Biochemist: The target is an SMI1/KNR4 family protein from Gammaproteobacteria, possibly a single domain of it: MFQNTFKPFSEDELPQGFNYPVKYLELSKNLKPLHSIPYFSWWFYDAVEPLDETMEIYFSLTGCKNLIVFARDGDWAACFDATDYSGDPKVLVYDLGNRENHYEKKILMNG

The starting binder is an antibody Fv, numbered sequentially along each chain: VH: EVQLVESGGGLVQPGGSLKLSCAASGFTFSEASMNWVRQAPGKGLEWVARIRAEMDSYDTYYADSVKDRFTISRDDSKNTAYLQMNNLKTEDTAVYYCARGAIFSPYTILYWGQGTLVTVSS VL: QTVVTQEPSLTVSPGGTVTLTCGSSTGAVTDNDHANWVQQKPGQAPRGLIGSTNYRISGTPARFSGSLLGGKAALTLSGVQPEDEAEYYCLLISRDGAVFGGGTKLTVL

What is the site like?

Structural biologist: It is largely acidic, with target Asp46, Glu49, Asp75 and Asp95 alongside the basic Arg72 and Arg99. Target Trp43, Tyr45, Val48, Ile57 and Tyr58 supply hydrophobic surface. Every structure and outcome here comes from computing and comparing models of the complex, not from measurement.

Biochemist: Does heavy-chain R52Y help or hurt?

Structural biologist: It is predicted to hurt. Arg52, in CDR-H2, forms a salt bridge with target Asp75, which neutral tyrosine cannot replace. That loss is the likely cause, though the variant has no reliable placement from which to read new contacts.

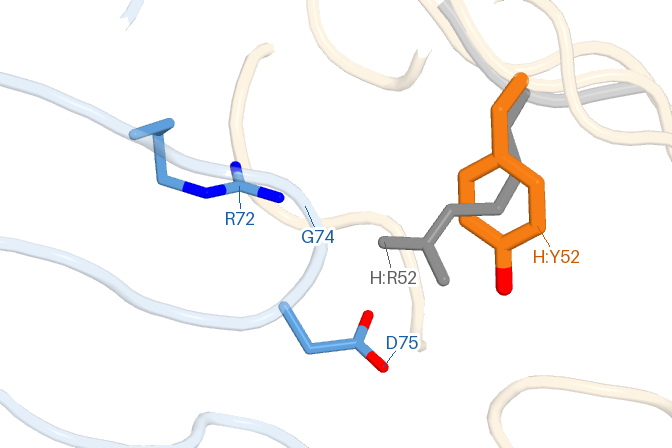
Heavy-chain R52Y is overlaid on the earlier pose, with the old side chain gray, the new one orange, and target Arg72, Gly74 and Asp75 blue. Here and below, any dashes link polar atoms that lie close in one sampled model; the text counts only contacts that most of the models share.

Biochemist: Does heavy-chain R52S/F104R make it bind better?

Structural biologist: No, predicted binding is worse, and the pose is uncertain. Serine gives up the charge facing target Asp75. Phe104, in CDR-H3, lies against target Tyr45, Glu49, Thr54, Ile57 and Tyr58, a mostly uncharged patch that may suit arginine poorly.

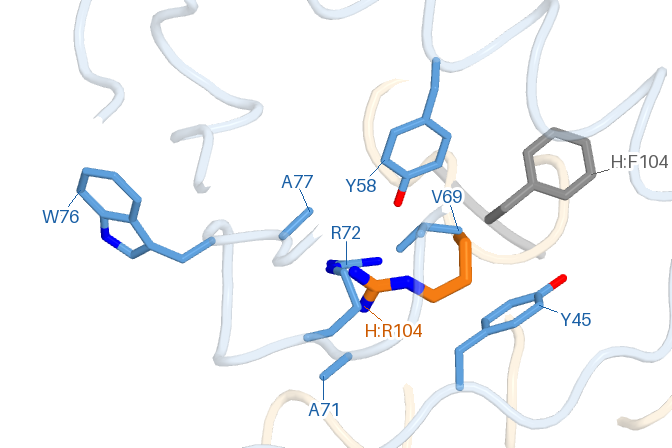
Heavy-chain F104R is overlaid on the earlier pose near target Tyr45, Tyr58 and Arg72.

Biochemist: Evaluate heavy-chain I103W with light-chain R95M: better, worse or equivalent?

Structural biologist: Equivalent in the prediction, so the starting design stays the incumbent. Tryptophan trades isoleucine's contact with target Val48 for Tyr45 and Glu49, while heavy-chain Phe104 loses that glutamate. Light-chain Arg95 forms salt bridges with target Asp75 and Asp95, whereas methionine only grazes Asp75. New packing may offset lost charge pairing.

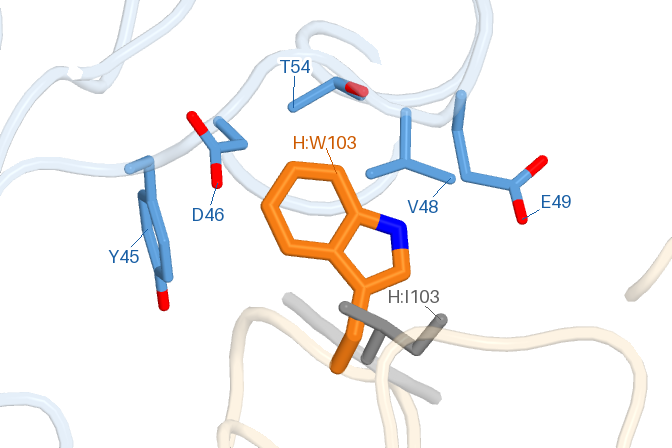
Heavy-chain I103W appears with target Tyr45, Val48 and Glu49.

Biochemist: Would swapping the incumbent for heavy-chain R52Y with light-chain R95K improve our hit?

Structural biologist: No, a predicted setback, with no dependable pose. Both arginines pair with target Asp75, and the light-chain one also with target Asp95. Lysine keeps the charge, but R52Y already hurts alone, so lysine's own effect is unknown.

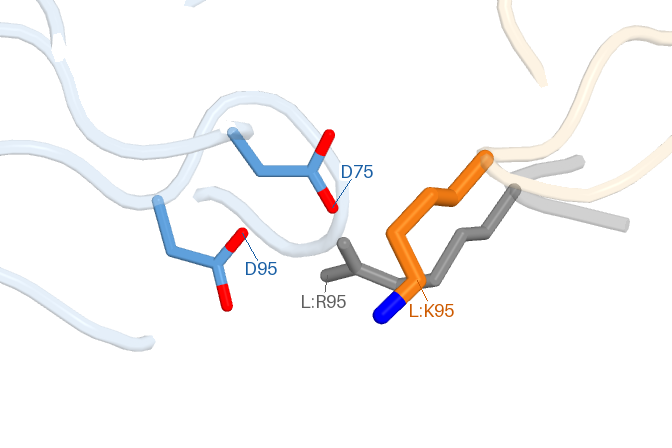
Light-chain R95K appears with target Asp75 and Asp95.

Biochemist: Does light-chain Y55M help or hurt?

Structural biologist: It hurts in the model. Tyr55, in CDR-L2, rests against Glu56 and Ile57 on a target helix. Methionine's contacts are unresolved, but a flexible chain may cover that surface less well than a flat ring.

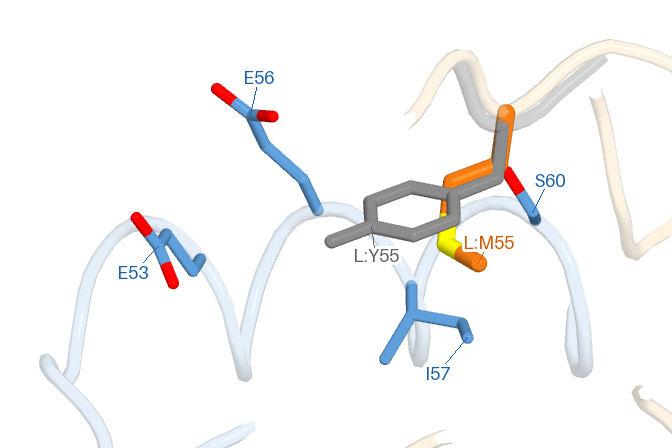
Light-chain Y55M is superimposed on the earlier pose beside target Glu56 and Ile57.

Biochemist: Does heavy-chain M55Q/D56W strengthen binding?

Structural biologist: No, it is expected to bind worse. In CDR-H2, Met55 lies against target Trp43 and Arg72, and Asp56 pairs with that arginine. The variant, which cannot be placed confidently, makes one position polar and removes the other's charge. Either could be responsible.

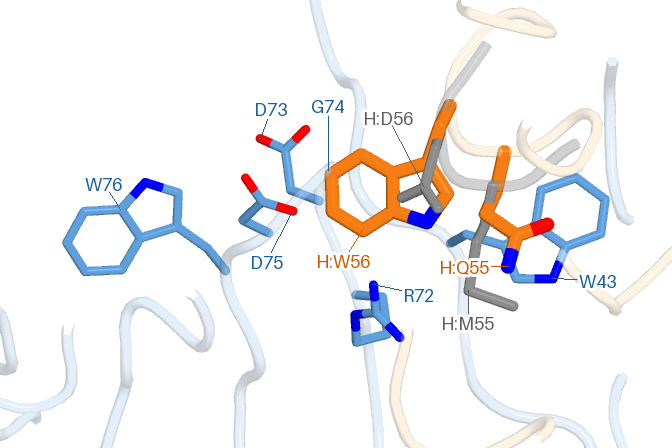
Heavy-chain M55Q/D56W is overlaid on the earlier pose near target Trp43 and Arg72.

Biochemist: Is heavy-chain R52Y with light-chain N32H better, worse or equivalent?

Structural biologist: A worse binder by prediction, with no settled pose. Asn32, in CDR-L1, hydrogen-bonds to target Asn98, Glu100 and the backbone of Arg99. Histidine may not fit that network, but R52Y could explain the result by itself.

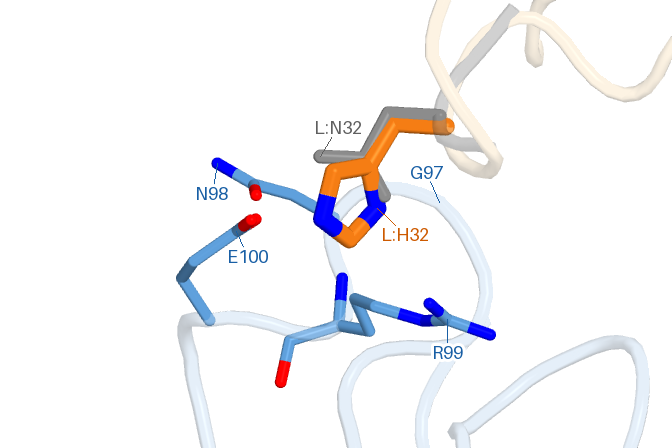
Light-chain N32H is laid onto the earlier pose beside target Asn98, Arg99 and Glu100.

Biochemist: Would moving to heavy-chain R52N/S105Y be an improvement?

Structural biologist: No, a computed setback. Asparagine cannot keep the salt bridge to target Asp75, and tyrosine adds bulk where the small Ser105 meets target Ile57. The new arrangement is uncertain, and the two effects cannot be separated.

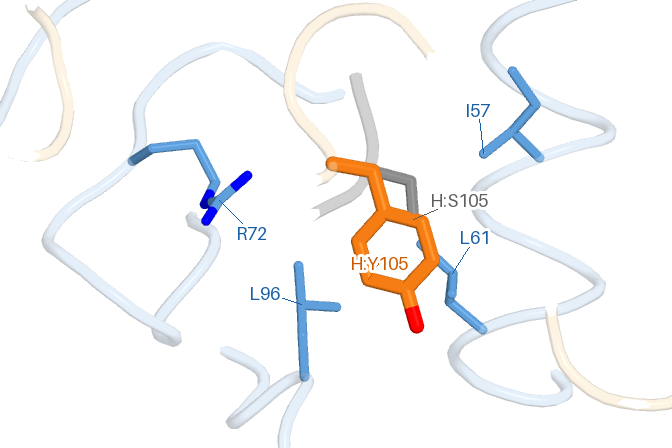
Heavy-chain S105Y appears with target Ile57, Leu61, Arg72 and Leu96.

Biochemist: Does heavy-chain R52Y with light-chain D31T help or hurt?

Structural biologist: It hurts predicted binding and leaves no trustworthy pose. Light-chain Asp31 forms a salt bridge with target Arg99, so this variant removes a charged partner there as well as at target Asp75. Threonine's share of the loss is unknown.

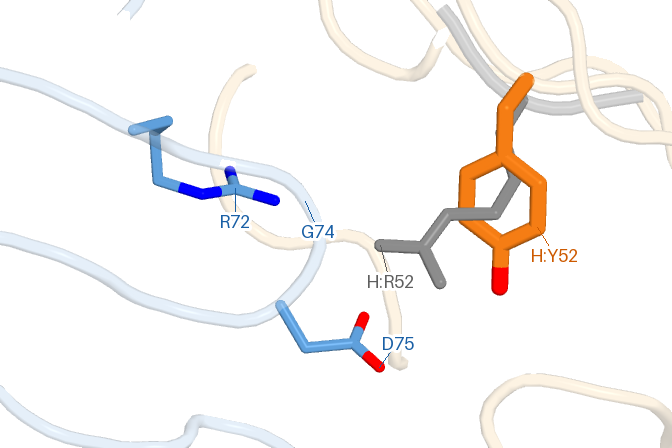
Heavy-chain R52Y is overlaid on the earlier pose near target Arg72, Gly74 and Asp75.

Biochemist: Does heavy-chain E31I/F104V make it bind better?

Structural biologist: Yes, predicted binding goes up, and this becomes the incumbent. Glu31, in CDR-H1, sits near the like charge of target Asp46; isoleucine removes that mismatch and touches target Val48. Val104 keeps phenylalanine's contacts, including the backbone hydrogen bond to target Tyr58, except for target Glu49, which now pairs with heavy-chain Arg100. Better charge matching is a plausible reason, but neither change is isolated.

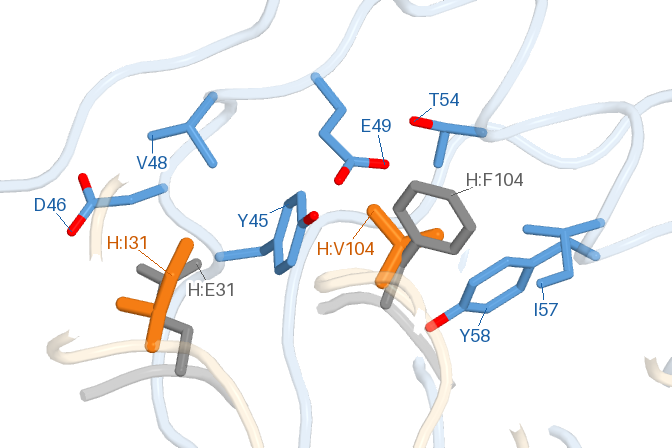
Heavy-chain E31I/F104V appears with target Tyr45, Asp46, Val48, Glu49 and Tyr58.

Biochemist: Evaluate light-chain D31R/N54L: better, worse or equivalent?

Structural biologist: A far worse binder in the prediction, with no clear placement. Arginine would face target Arg99 with a like charge where aspartate pairs with it. Leucine's side chain cannot make Asn54's hydrogen bond to target Ser60. Both may contribute.

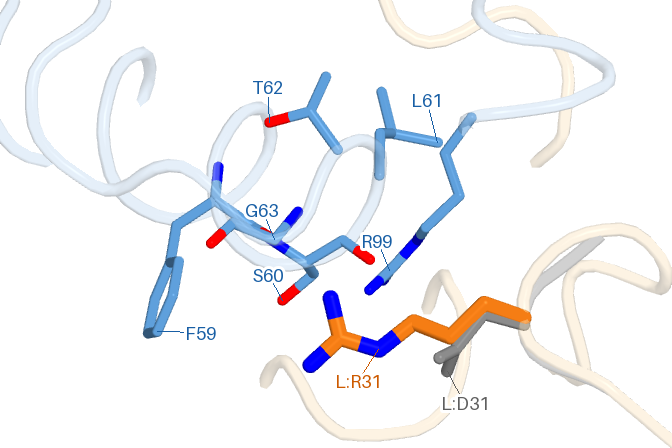
Light-chain D31R is superimposed on the earlier pose with target Ser60, Leu61 and Arg99.

Biochemist: Would swapping the incumbent for heavy-chain I31K improve our hit?

Structural biologist: Yes, a predicted improvement, and it is carried forward. Lysine keeps the contact with target Val48 and adds packing and a salt bridge with target Asp46, although heavy-chain Pro106 eases away from target Leu96. Its hydrocarbon stem and positive tip seem to suit a nonpolar residue next to an acid.

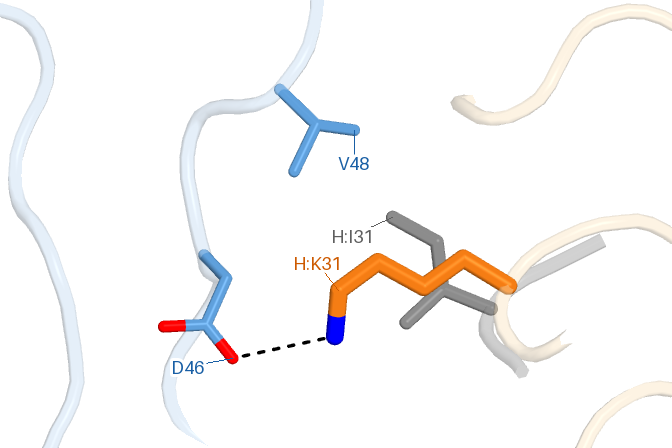
Heavy-chain I31K appears with target Asp46 and Val48.

Biochemist: Does heavy-chain V104P/P106A help or hurt?

Structural biologist: It hurts badly in the model. Pro104 keeps target Tyr45 and Tyr58 but loses Thr54, Ile57 and the backbone hydrogen bond. Pro106 brushes target Arg72, Asp75 and Leu96, while alanine makes no lasting contact. Heavy-chain Arg100 also loses target Glu49, heavy-chain Ile103 loses target Val48, and light-chain Asn54 loses target Ser60. Moving a proline probably reshapes CDR-H3.

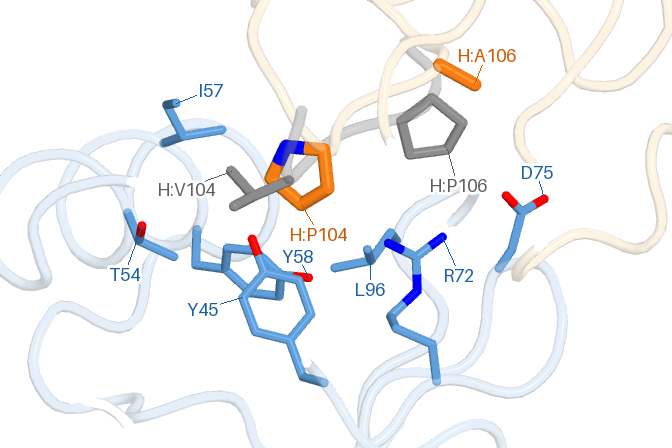
Heavy-chain V104P/P106A appears with target Tyr45, Ile57, Tyr58, Arg72 and Leu96.

Biochemist: Does heavy-chain P106R with light-chain Y55P strengthen binding?

Structural biologist: No, computed binding is far worse, and no convincing pose emerges. Arginine puts a large positive side chain where proline only skims target Arg72. The light-chain proline removes the ring lying on target Glu56 and Ile57. Either change might also distort its loop.

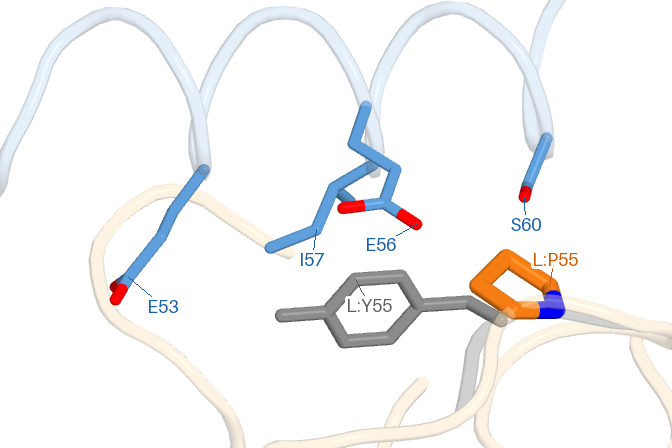
Light-chain Y55P is laid onto the earlier pose beside target Glu56, Ile57 and Ser60.

Biochemist: Is heavy-chain M55P with light-chain N54S better, worse or equivalent?

Structural biologist: Worse, as modelled. Met55 reaches target Trp43, Tyr45 and Arg72 in the incumbent, but proline keeps only Trp43. Heavy-chain Glu54 loses that tryptophan, and heavy-chain Lys31 loses target Val48. Serine preserves the hydrogen bond to target Ser60, so the contact losses lie in the heavy chain, though neither change is tested alone.

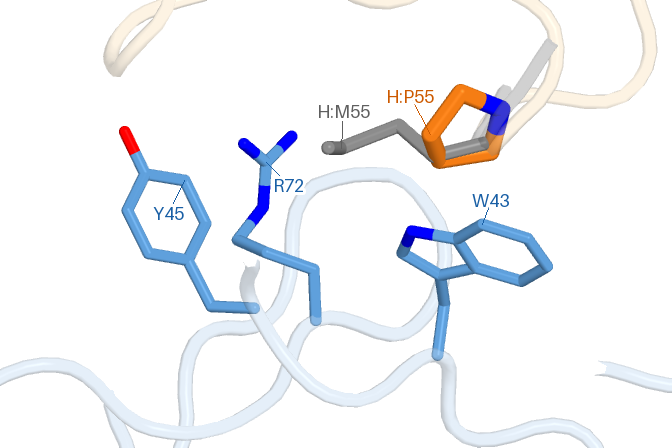
Heavy-chain M55P appears with target Trp43, Tyr45 and Arg72.

Biochemist: Would moving to heavy-chain S105N be an improvement?

Structural biologist: No, a large predicted setback. Serine lightly touches target Ile57 and Leu61, and asparagine presses more closely on both. Meanwhile heavy-chain Arg100 loses its salt bridge to target Glu49, and heavy-chain Ile103 loses target Val48. A larger polar group against that nonpolar surface may displace the loop.

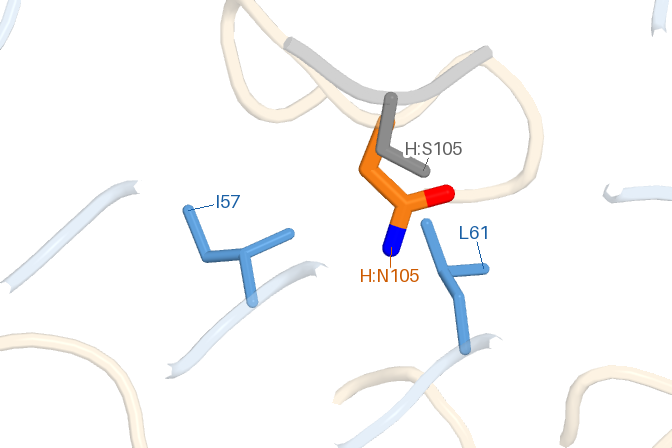
Heavy-chain S105N appears with target Ile57 and Leu61.

Biochemist: Does heavy-chain I103Y/T108V help or hurt?

Structural biologist: It is predicted to help, and both changes are kept. Tyrosine covers target Val48 and Glu49, as isoleucine does, and valine just reaches target Ile57 where threonine has no steady contact. Heavy-chain Tyr107 gains target Leu61, and light-chain His34 gains a hydrogen bond to the backbone of target Leu96. Some light-chain packing on target Ser60, Asp75 and Gly97 is lost. These mixed shifts do not clearly explain the gain.

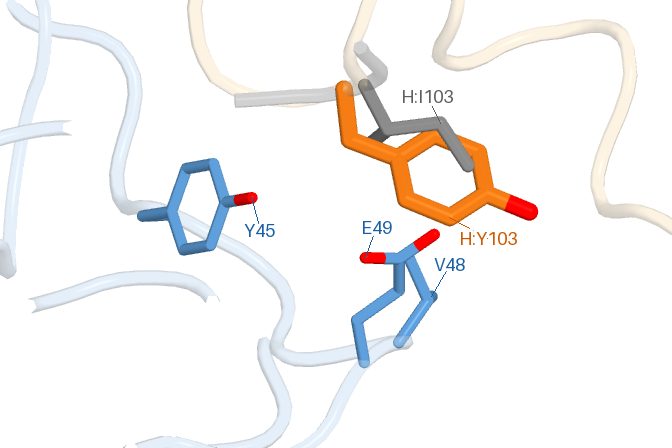
Heavy-chain I103Y appears with target Tyr45, Val48 and Glu49.

Biochemist: Which design is best overall?

Structural biologist: The one carrying heavy-chain E31K/I103Y/F104V/T108V, with the light chain unchanged. Its interface is confidently modelled, and it is predicted to bind far better than the start: VH: EVQLVESGGGLVQPGGSLKLSCAASGFTFSKASMNWVRQAPGKGLEWVARIRAEMDSYDTYYADSVKDRFTISRDDSKNTAYLQMNNLKTEDTAVYYCARGAYVSPYVILYWGQGTLVTVSS VL: QTVVTQEPSLTVSPGGTVTLTCGSSTGAVTDNDHANWVQQKPGQAPRGLIGSTNYRISGTPARFSGSLLGGKAALTLSGVQPEDEAEYYCLLISRDGAVFGGGTKLTVL

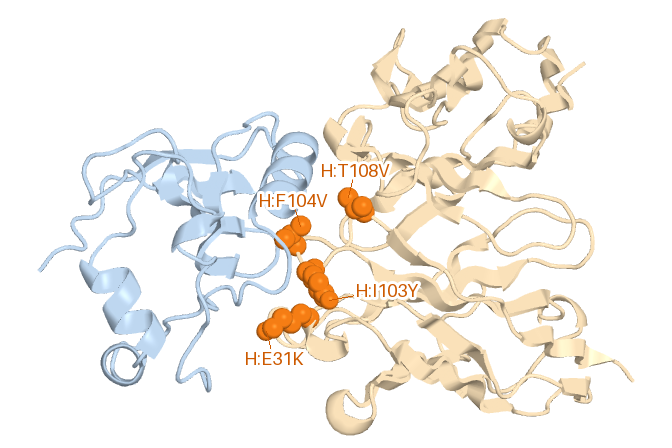
The final complex shows the target in pale blue and the binder in pale orange, with heavy-chain E31K/I103Y/F104V/T108V as orange spheres.

Biochemist: So what does this target want from a binder?

Structural biologist: The predictions favor matched charges: heavy-chain Lys31, Arg52 and Arg100 opposite target Asp46, Asp75 and Glu49, respectively. The best design also keeps heavy-chain Asp56 opposite target Arg72 and light-chain Asp31 opposite target Arg99. Light-chain Arg95 pairs with target acids too, though one paired variant replaces it at no net cost.

For packing, they favor light-chain Tyr55's ring on the target helix, heavy-chain Met55 by target Trp43, and a nonpolar heavy-chain 104, where valine suffices. Heavy-chain Tyr103 and Val108 are supported only as a pair. Heavy-chain Tyr107 and light-chain Asn32 add hydrogen bonds to the target loops.

They argue against removing heavy-chain Arg52, enlarging heavy-chain Ser105, or setting like charges against target Asp46 or Arg99. Variants that add or remove loop prolines also fare poorly, though each carries two changes.